Mutations in a minibinder against a Bradyrhizobium blue copper domain protein

The binder covered a surface built mostly of β-strands, where exposed hydrophobic side chains lay among basic residues, on a blue (type 1) copper domain-containing protein from an unclassified Bradyrhizobium. All structures and changes in binding described here were computed by a model that evaluated predicted interfaces, and none was measured.

Target sequence, possibly a single domain of the protein: MTANPGGAQATATPITRTFSRFTTVATAGDSAVLPNAGGSLQYTIKNAGSNSMNVFANPTASAPMSGILDSINGNSNTTPFALAAGKAVKFFCCAPGQWDTILSA

Starting binder sequence: SDIMTEKEFKKVLKELQKELKKQLKKMGVKPKVGKKGKKKKRQAIAATGKKGKTPAVLNVVLQNMLNEEDDYKEEKAAS

Predicted starting complex, target first:
């Protein structure tokens, strides 16, 4: 997969596989975006590229009627998770609209 | 390809399991040790009744990872 140049959340490369591999990260901060958080969802992402990439929560609300936007590690919806080159991360949904992470060594 | 290679997946799975066990140990909780290769029903993390990265949540994540080799094979076969 290719992380999106420019690093924007709205145009970020969608994560669609449970076990994804990014081979092309042309510039530090190039972006991917998670699906909306759900109770049993987990996504594992390997950065096999040469630069750090940014993983964003989805910019839409998981529960549209609530208006509450997804978060990663309790940060704002627009705050990405920085995944260093050569590292892998597991995102797991710990509460409605909330992602937590486990980062590889 | 969009999906991890098998070699990459196995390495990542081991590294993440090791990291989960380390975090549980720092919290003063013994990691729940399941036998690799035994199938267990996937448990929803929300079923713990806990929010955030608690020992209960991390143990559920660790237990669910016992099934991820099968999940990987299914995803790989479908791709």
């Amino acid at each position: 997969m290719t992380a999106n140049p420019g690093g924007a959340q709205a145009t970020a490369t969608p994560i669609t596989r449970t076990f994804s591999r990014f081979t092309t990260v042309a510039t530090a901060g190039d972006s991917a975006v998670l699906p909306n958080a759900g109770g049993s969802l987990q996504y594992t992402i390997k950065n096999a590229g040469s630069n750090s990439m940014n993983v964003f929560a989805n910019p839409t609300a998981s529960a549209p009627m609530s208006g509450i936007l997804d978060s990663i590690n309790g940060n704002s919806n627009t705050t990405p998770f920085a995944l260093a080159a050569g590292k892998a991360v597991k995102f797991f949904c710990c509460a409605p609209g909330q992602w937590d992470t486990i980062l590889s060594a | 390809s969009d999906i991890m290679t098998e070699k990459e997946f196995k390495k990542v799975l081991k590294e993440l399991q090791k990291e989960l066990k380390k975090q549980l140990k720092k919290m003063g909780v013994k990691p729940k040790v399941g036998k690799k290769g035994k199938k267990k029903k996937r448990q929803a993390i929300a079923a713990t009744g806990k929010k955030g990265k608690t020992p209960a949540v991390l143990n559920v994540v660790l237990q669910n990872m016992l099934n991820e080799e099968d999940d990987y094979k299914e995803e790989k076969a479908a791709s």

The 79-residue binder ran its N-terminal loop along target Arg17 to Arg21, laid its first helix toward target Ile102, and set its second helix over target Phe92, Lys90 and Phe19. Each round mutated the reference, meaning the best design up to that point.

Round 1 introduced K11S/L20V/A46K/E74A. Binder Leu20 had packed on target Ile102 and Ala46 had grazed target Gly39, while Lys11 and Glu74 had no lasting contact. The calculation favored the set, which became the reference. Val20 kept the hydrophobic contact with a shorter side chain, Lys46 brushed target Cys94, and binder Ala47 replaced Lys51 against target Ala95. These small shifts did not single out a cause.

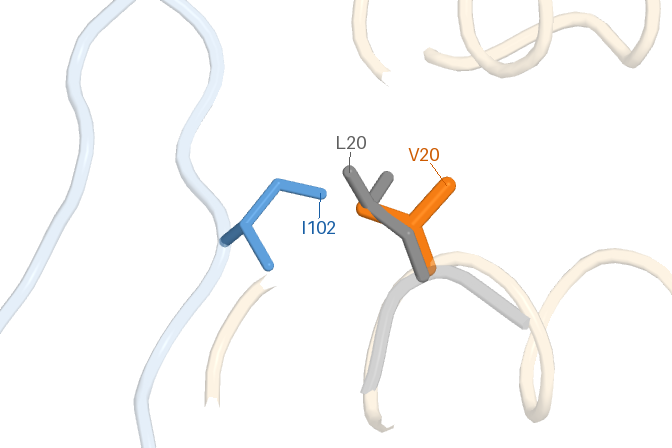
L20V beside target Ile102, with the old side chain in gray, the new one in orange and target residues in blue. These views use one predicted model apiece and draw its polar contacts as dashes; only those that persist from model to model count as bonds in the text.

Round 2 tested N67F, in the second helix, where the asparagine had made no steady target contact. This mutation was favored and carried forward. Phe67 did not engage the target either, and the binder's middle loop lost contacts with target Gly39 and Ala95, so the contacts left the gain unexplained.

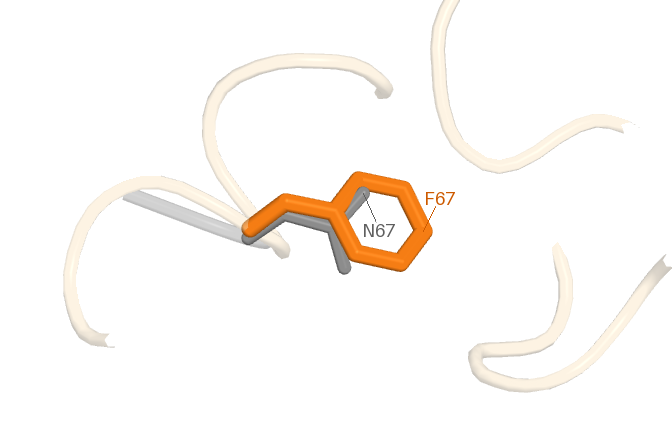
N67F, with no target residue near enough to be drawn.

Round 3 combined A44T/V57Q/E68Q. Binder Ala44 had no regular partner, Val57 rested on target Phe92, and Glu68 lay on target Phe19 while forming a salt bridge with target Lys90. The combination was disfavored. Gln57 left Phe92 for the backbone of target Cys94, and Gln68 traded the salt bridge for a hydrogen bond to target Gln42. The new polar contacts may have been poor compensation for a charge pair and nonpolar packing.

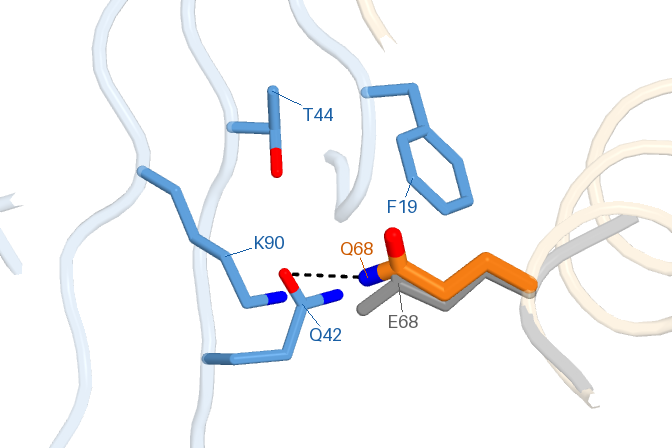
E68Q with target Phe19, Gln42, Thr44 and Lys90.

In round 4 the mutations were D2T/V61Y/E75L/S79Y. Binder Asp2 had touched target Met1 and paired backbones with target Arg21, Val61 had packed on target Phe92, and Ser79 had skimmed target Arg17. Glu75 had hydrogen-bonded to target Thr18 and the backbone of Thr18 and Phe19. The calculation strongly disfavored this variant, and no reliable binding arrangement emerged. Leucine cannot make the glutamate's side-chain hydrogen bonds, and tyrosine may have crowded Phe92, but neither effect was isolated.

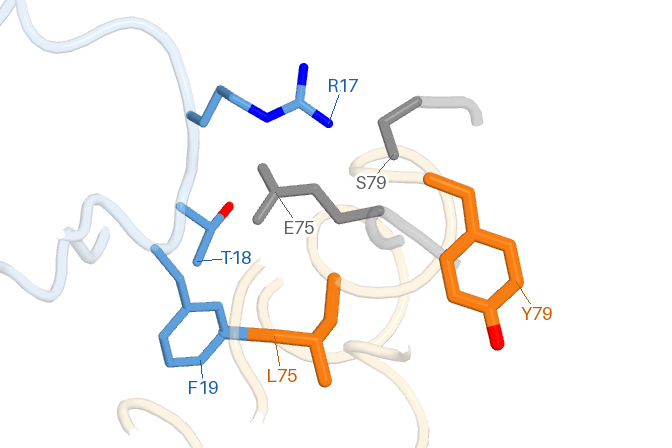
E75L and S79Y with target Arg17, Thr18 and Phe19.

Round 5 brought D2E/Q43K/L66V. Of the binder residues replaced, only Asp2 had steady contacts, with target Met1 and Arg21. The result was favored and became the reference. Glu2 preserved those contacts and added a salt bridge to target Arg17, plausibly because its extra methylene let the carboxylate reach. Lys43 and Val66 stayed off the target, although their contribution could not be excluded.

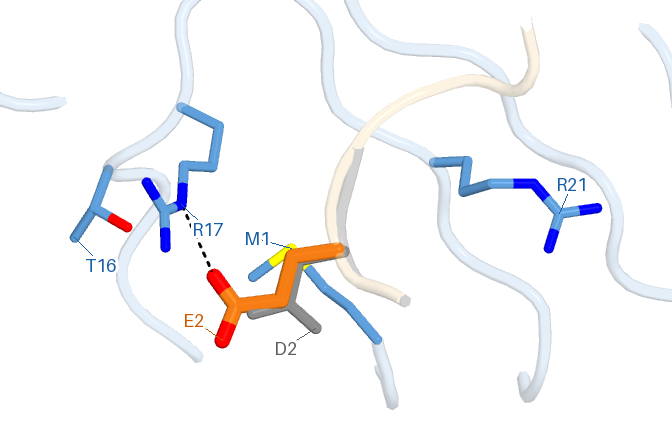
D2E with target Met1, Thr16, Arg17 and Arg21.

Round 6 applied E2Q/I3G/E19M/E68D. Binder Glu2 and Ile3 had both engaged target Arg17, Glu19 had lain against target Ile102, and Glu68 had paired with target Lys90. These changes were heavily disfavored. Asp68 retained its salt bridge and Met19 moved to target Ser104 and Ala105, but Gln2 and Gly3 hardly met the target, and binder Met4 lost its backbone hydrogen bond to target Phe19. Removing a charge and adding a flexible glycine probably loosened the N-terminal loop.

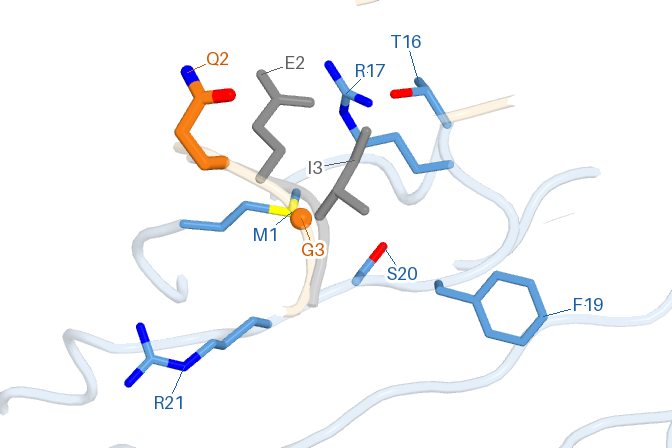
E2Q and I3G with target Met1, Thr16, Arg17, Phe19, Ser20 and Arg21.

Round 7 examined I3D alone, replacing an isoleucine that packed on target Arg17. It was disfavored by the calculation. Asp3 formed a salt bridge with that arginine, but binder Glu2 lost its own, along with its hold on target Met1 and the Arg21 backbone. The adjacent acids seemed to compete for the same partner, so the new charge pair displaced a more useful arrangement.

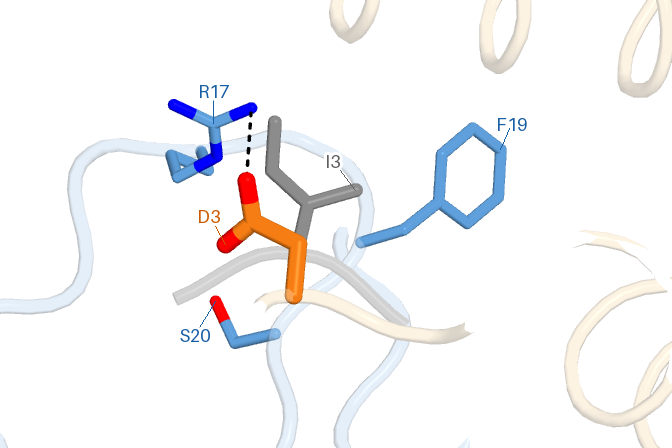
I3D with target Arg17, Phe19 and Ser20.

For round 8, the reference received E19A/K53W/E68R/E75K. Binder Lys53 had packed on target Phe92 and Asp100 and hydrogen-bonded to the Thr101 backbone, while the glutamates had met target Ile102, Lys90 and Thr18, respectively. The calculation disfavored the set by a wide margin. Trp53 packed broadly but lacked the hydrogen bond, Ala19 made only glancing contact, Arg68 disengaged, and Lys75 kept only packing on target Phe19. Placing positive charges near target Lys90 and Arg17 was a likely liability.

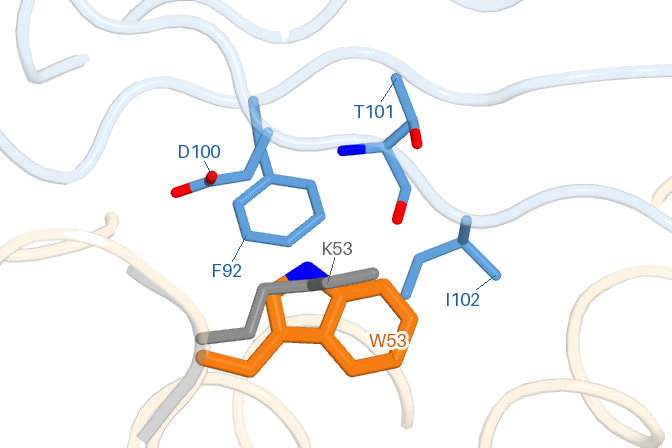
K53W with target Phe92, Asp100, Thr101 and Ile102.

Round 9 comprised M4K/E8D/E15M/V61A. Binder Met4 had nestled among target Phe19, Ser20, Thr44, Ile45 and Lys46, and Glu8 had formed a salt bridge with target Arg21. Glu15 had grazed target Ser104, and Val61 had rested on target Phe92. This variant was strongly disfavored. The binder shifted, Lys4 left the methionine's site, and Glu2 lost its contacts, although Asp8 paired with target Arg21 and Lys46. A lysine was probably ill suited to that partly hydrophobic site with basic neighbors.

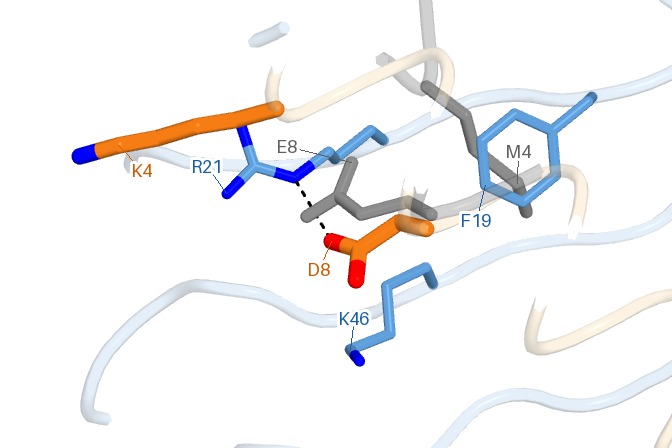
M4K and E8D with target Phe19, Arg21 and Lys46, the old binder superimposed on the new pose.

Round 10 made the single mutation Y72L, where the binder's tyrosine had packed on target Phe19. The calculation came out heavily against it. Leu72 found no stable partner, and distant binder Glu2 lost its contacts too. The tyrosine's larger aromatic side chain apparently provided reach and packing that helped seat the whole binder.

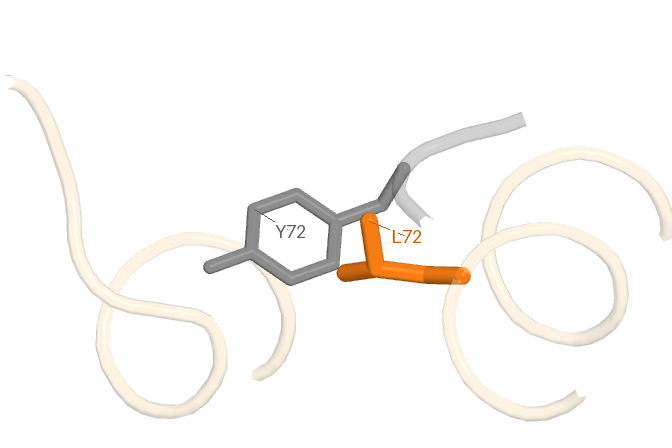
Y72L, with the old binder superimposed on the new pose and no target residue near enough to be drawn.

Round 11 tried E15V at a first-helix position that had only brushed target Ser104. It was neither favored nor disfavored, and the reference stood. Val15 packed against the serine, but a nonpolar contact with a small polar residue at the rim seemed to offer little.

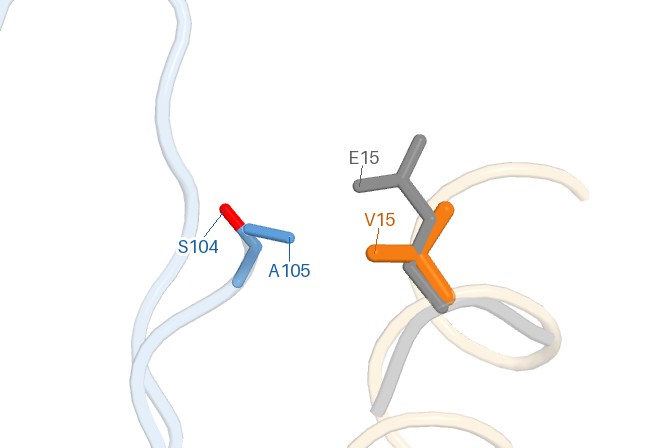
E15V with target Ser104 and Ala105.

Round 12 introduced E2D/F9M/I45P. Binder Glu2 had bridged to target Arg17, Phe9 had packed on target Phe19, and Ile45 had touched target Cys94. Together the mutations were strongly disfavored. Met9 still met Phe19 and Pro45 made only light contacts, while Asp2 bonded to the target Met1 backbone in place of its links to Arg17 and Arg21. Binder Met4 also lost its backbone hydrogen bond. Since the starting design had tolerated Asp2, the other mutations may have shared responsibility.

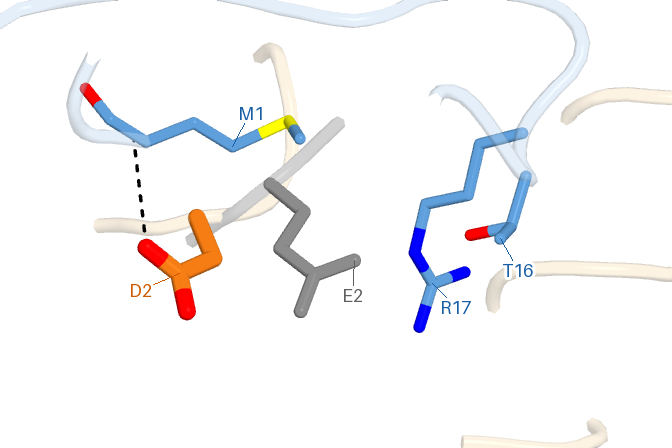
E2D with target Met1, Thr16 and Arg17.

In round 13, E2D/I3D/I45P/V61I altered the binder pair at target Arg17 and the residues against target Cys94 and Phe92. The calculation disfavored this combination sharply. Pro45 and Ile61 preserved their packing, but neither aspartate paired with Arg17, and binder Met4 lost its backbone bond and its contacts with target Thr44 and Ile45. Loosening of the N-terminal loop was the likeliest explanation.

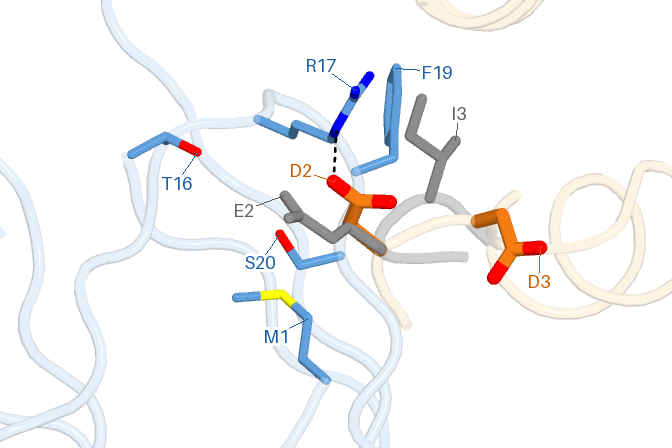
E2D and I3D with target Met1, Thr16, Arg17, Phe19 and Ser20.

Round 14 tested I45L, exchanging the binder's middle-loop isoleucine on target Cys94 for its isomer. The calculation showed no clear preference, so the mutation was not kept. Leu45 reached target Phe92 as well as Cys94, suggesting that either aliphatic shape was adequate here.

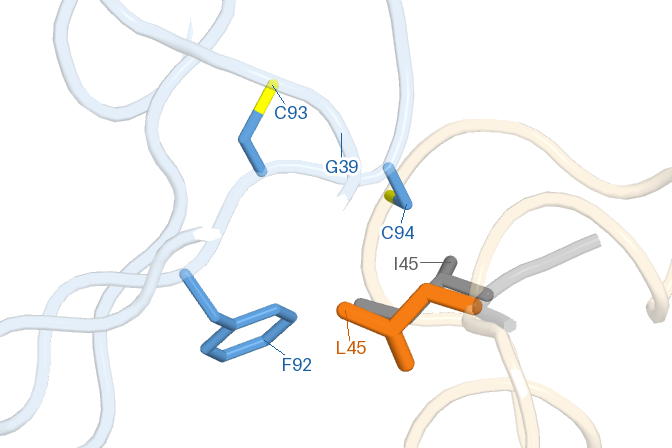
I45L with target Gly39, Phe92, Cys93 and Cys94.

Round 15 combined E2Q/E15P/D71P. Binder Glu2 had paired with target Arg17, Glu15 had skimmed target Ser104, and Asp71 had lain on target Phe19. The variant was heavily disfavored, and the model could not place it with confidence. Proline lacks the backbone amide hydrogen that a helix needs, so one in each helix may have distorted the fold, compounding the loss of charge at position 2.

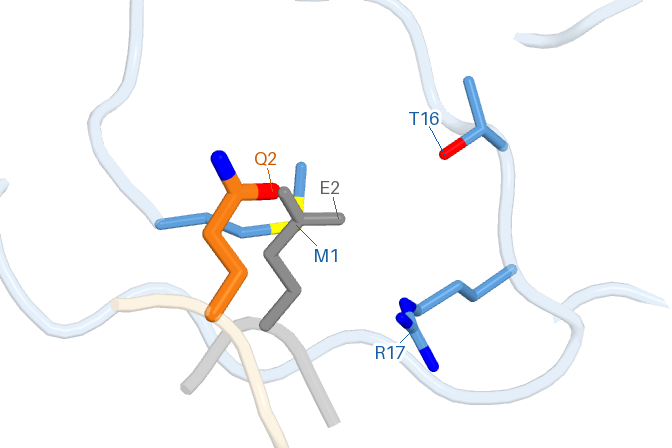
E2Q with target Met1, Thr16 and Arg17.

Round 16 made E2A, truncating the binder glutamate that contacted target Met1, Arg17 and Arg21. The calculation disfavored it. Ala2 retained the Met1 packing and the backbone bond to Arg21, losing only the salt bridge. This supported the inference that the charge pair with Arg17 itself contributed to predicted binding.

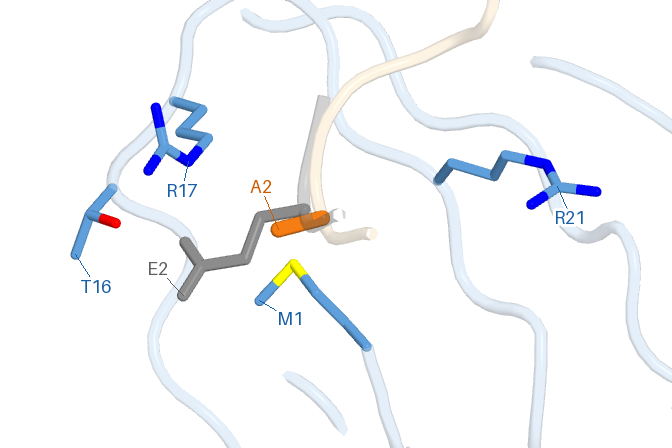
E2A with target Met1, Thr16, Arg17 and Arg21.

The best design overall was that of round 5, carrying D2E/K11S/L20V/Q43K/A46K/L66V/N67F/E74A. It was strongly favored over the start, and its interface was predicted with confidence.

Final binder sequence: SEIMTEKEFKSVLKELQKEVKKQLKKMGVKPKVGKKGKKKKRKAIKATGKKGKTPAVLNVVLQNMVFEEDDYKAEKAAS

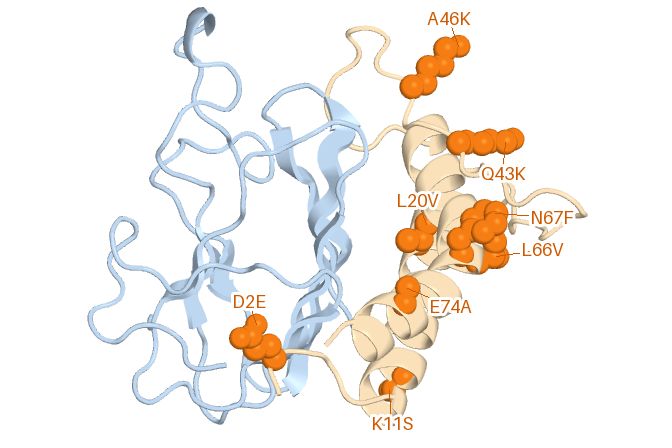
The final complex, with the target in pale blue, the binder in pale orange and side chains differing from the start as orange spheres.

Against this target, the predictions favored a binder loop paired with the backbone of target Phe19 and Arg21, with glutamate at binder position 2 reaching target Arg17, a nonpolar residue at position 3, and aromatic Tyr72 on target Phe19. Those side-chain preferences had support from single mutations. Evidence from combined mutations also pointed to keeping binder Met4 in its site, an acid at position 68 for target Lys90, Glu75 for the backbone around target Thr18, and compact hydrophobic residues at 57 and 61 on target Phe92. Extra packing from binder positions 15 and 45 brought no predicted benefit. The calculations argued against a competing acid beside Glu2 and a leucine in place of Tyr72 and, less directly, against positive charges facing the target's basic residues and prolines within the helices.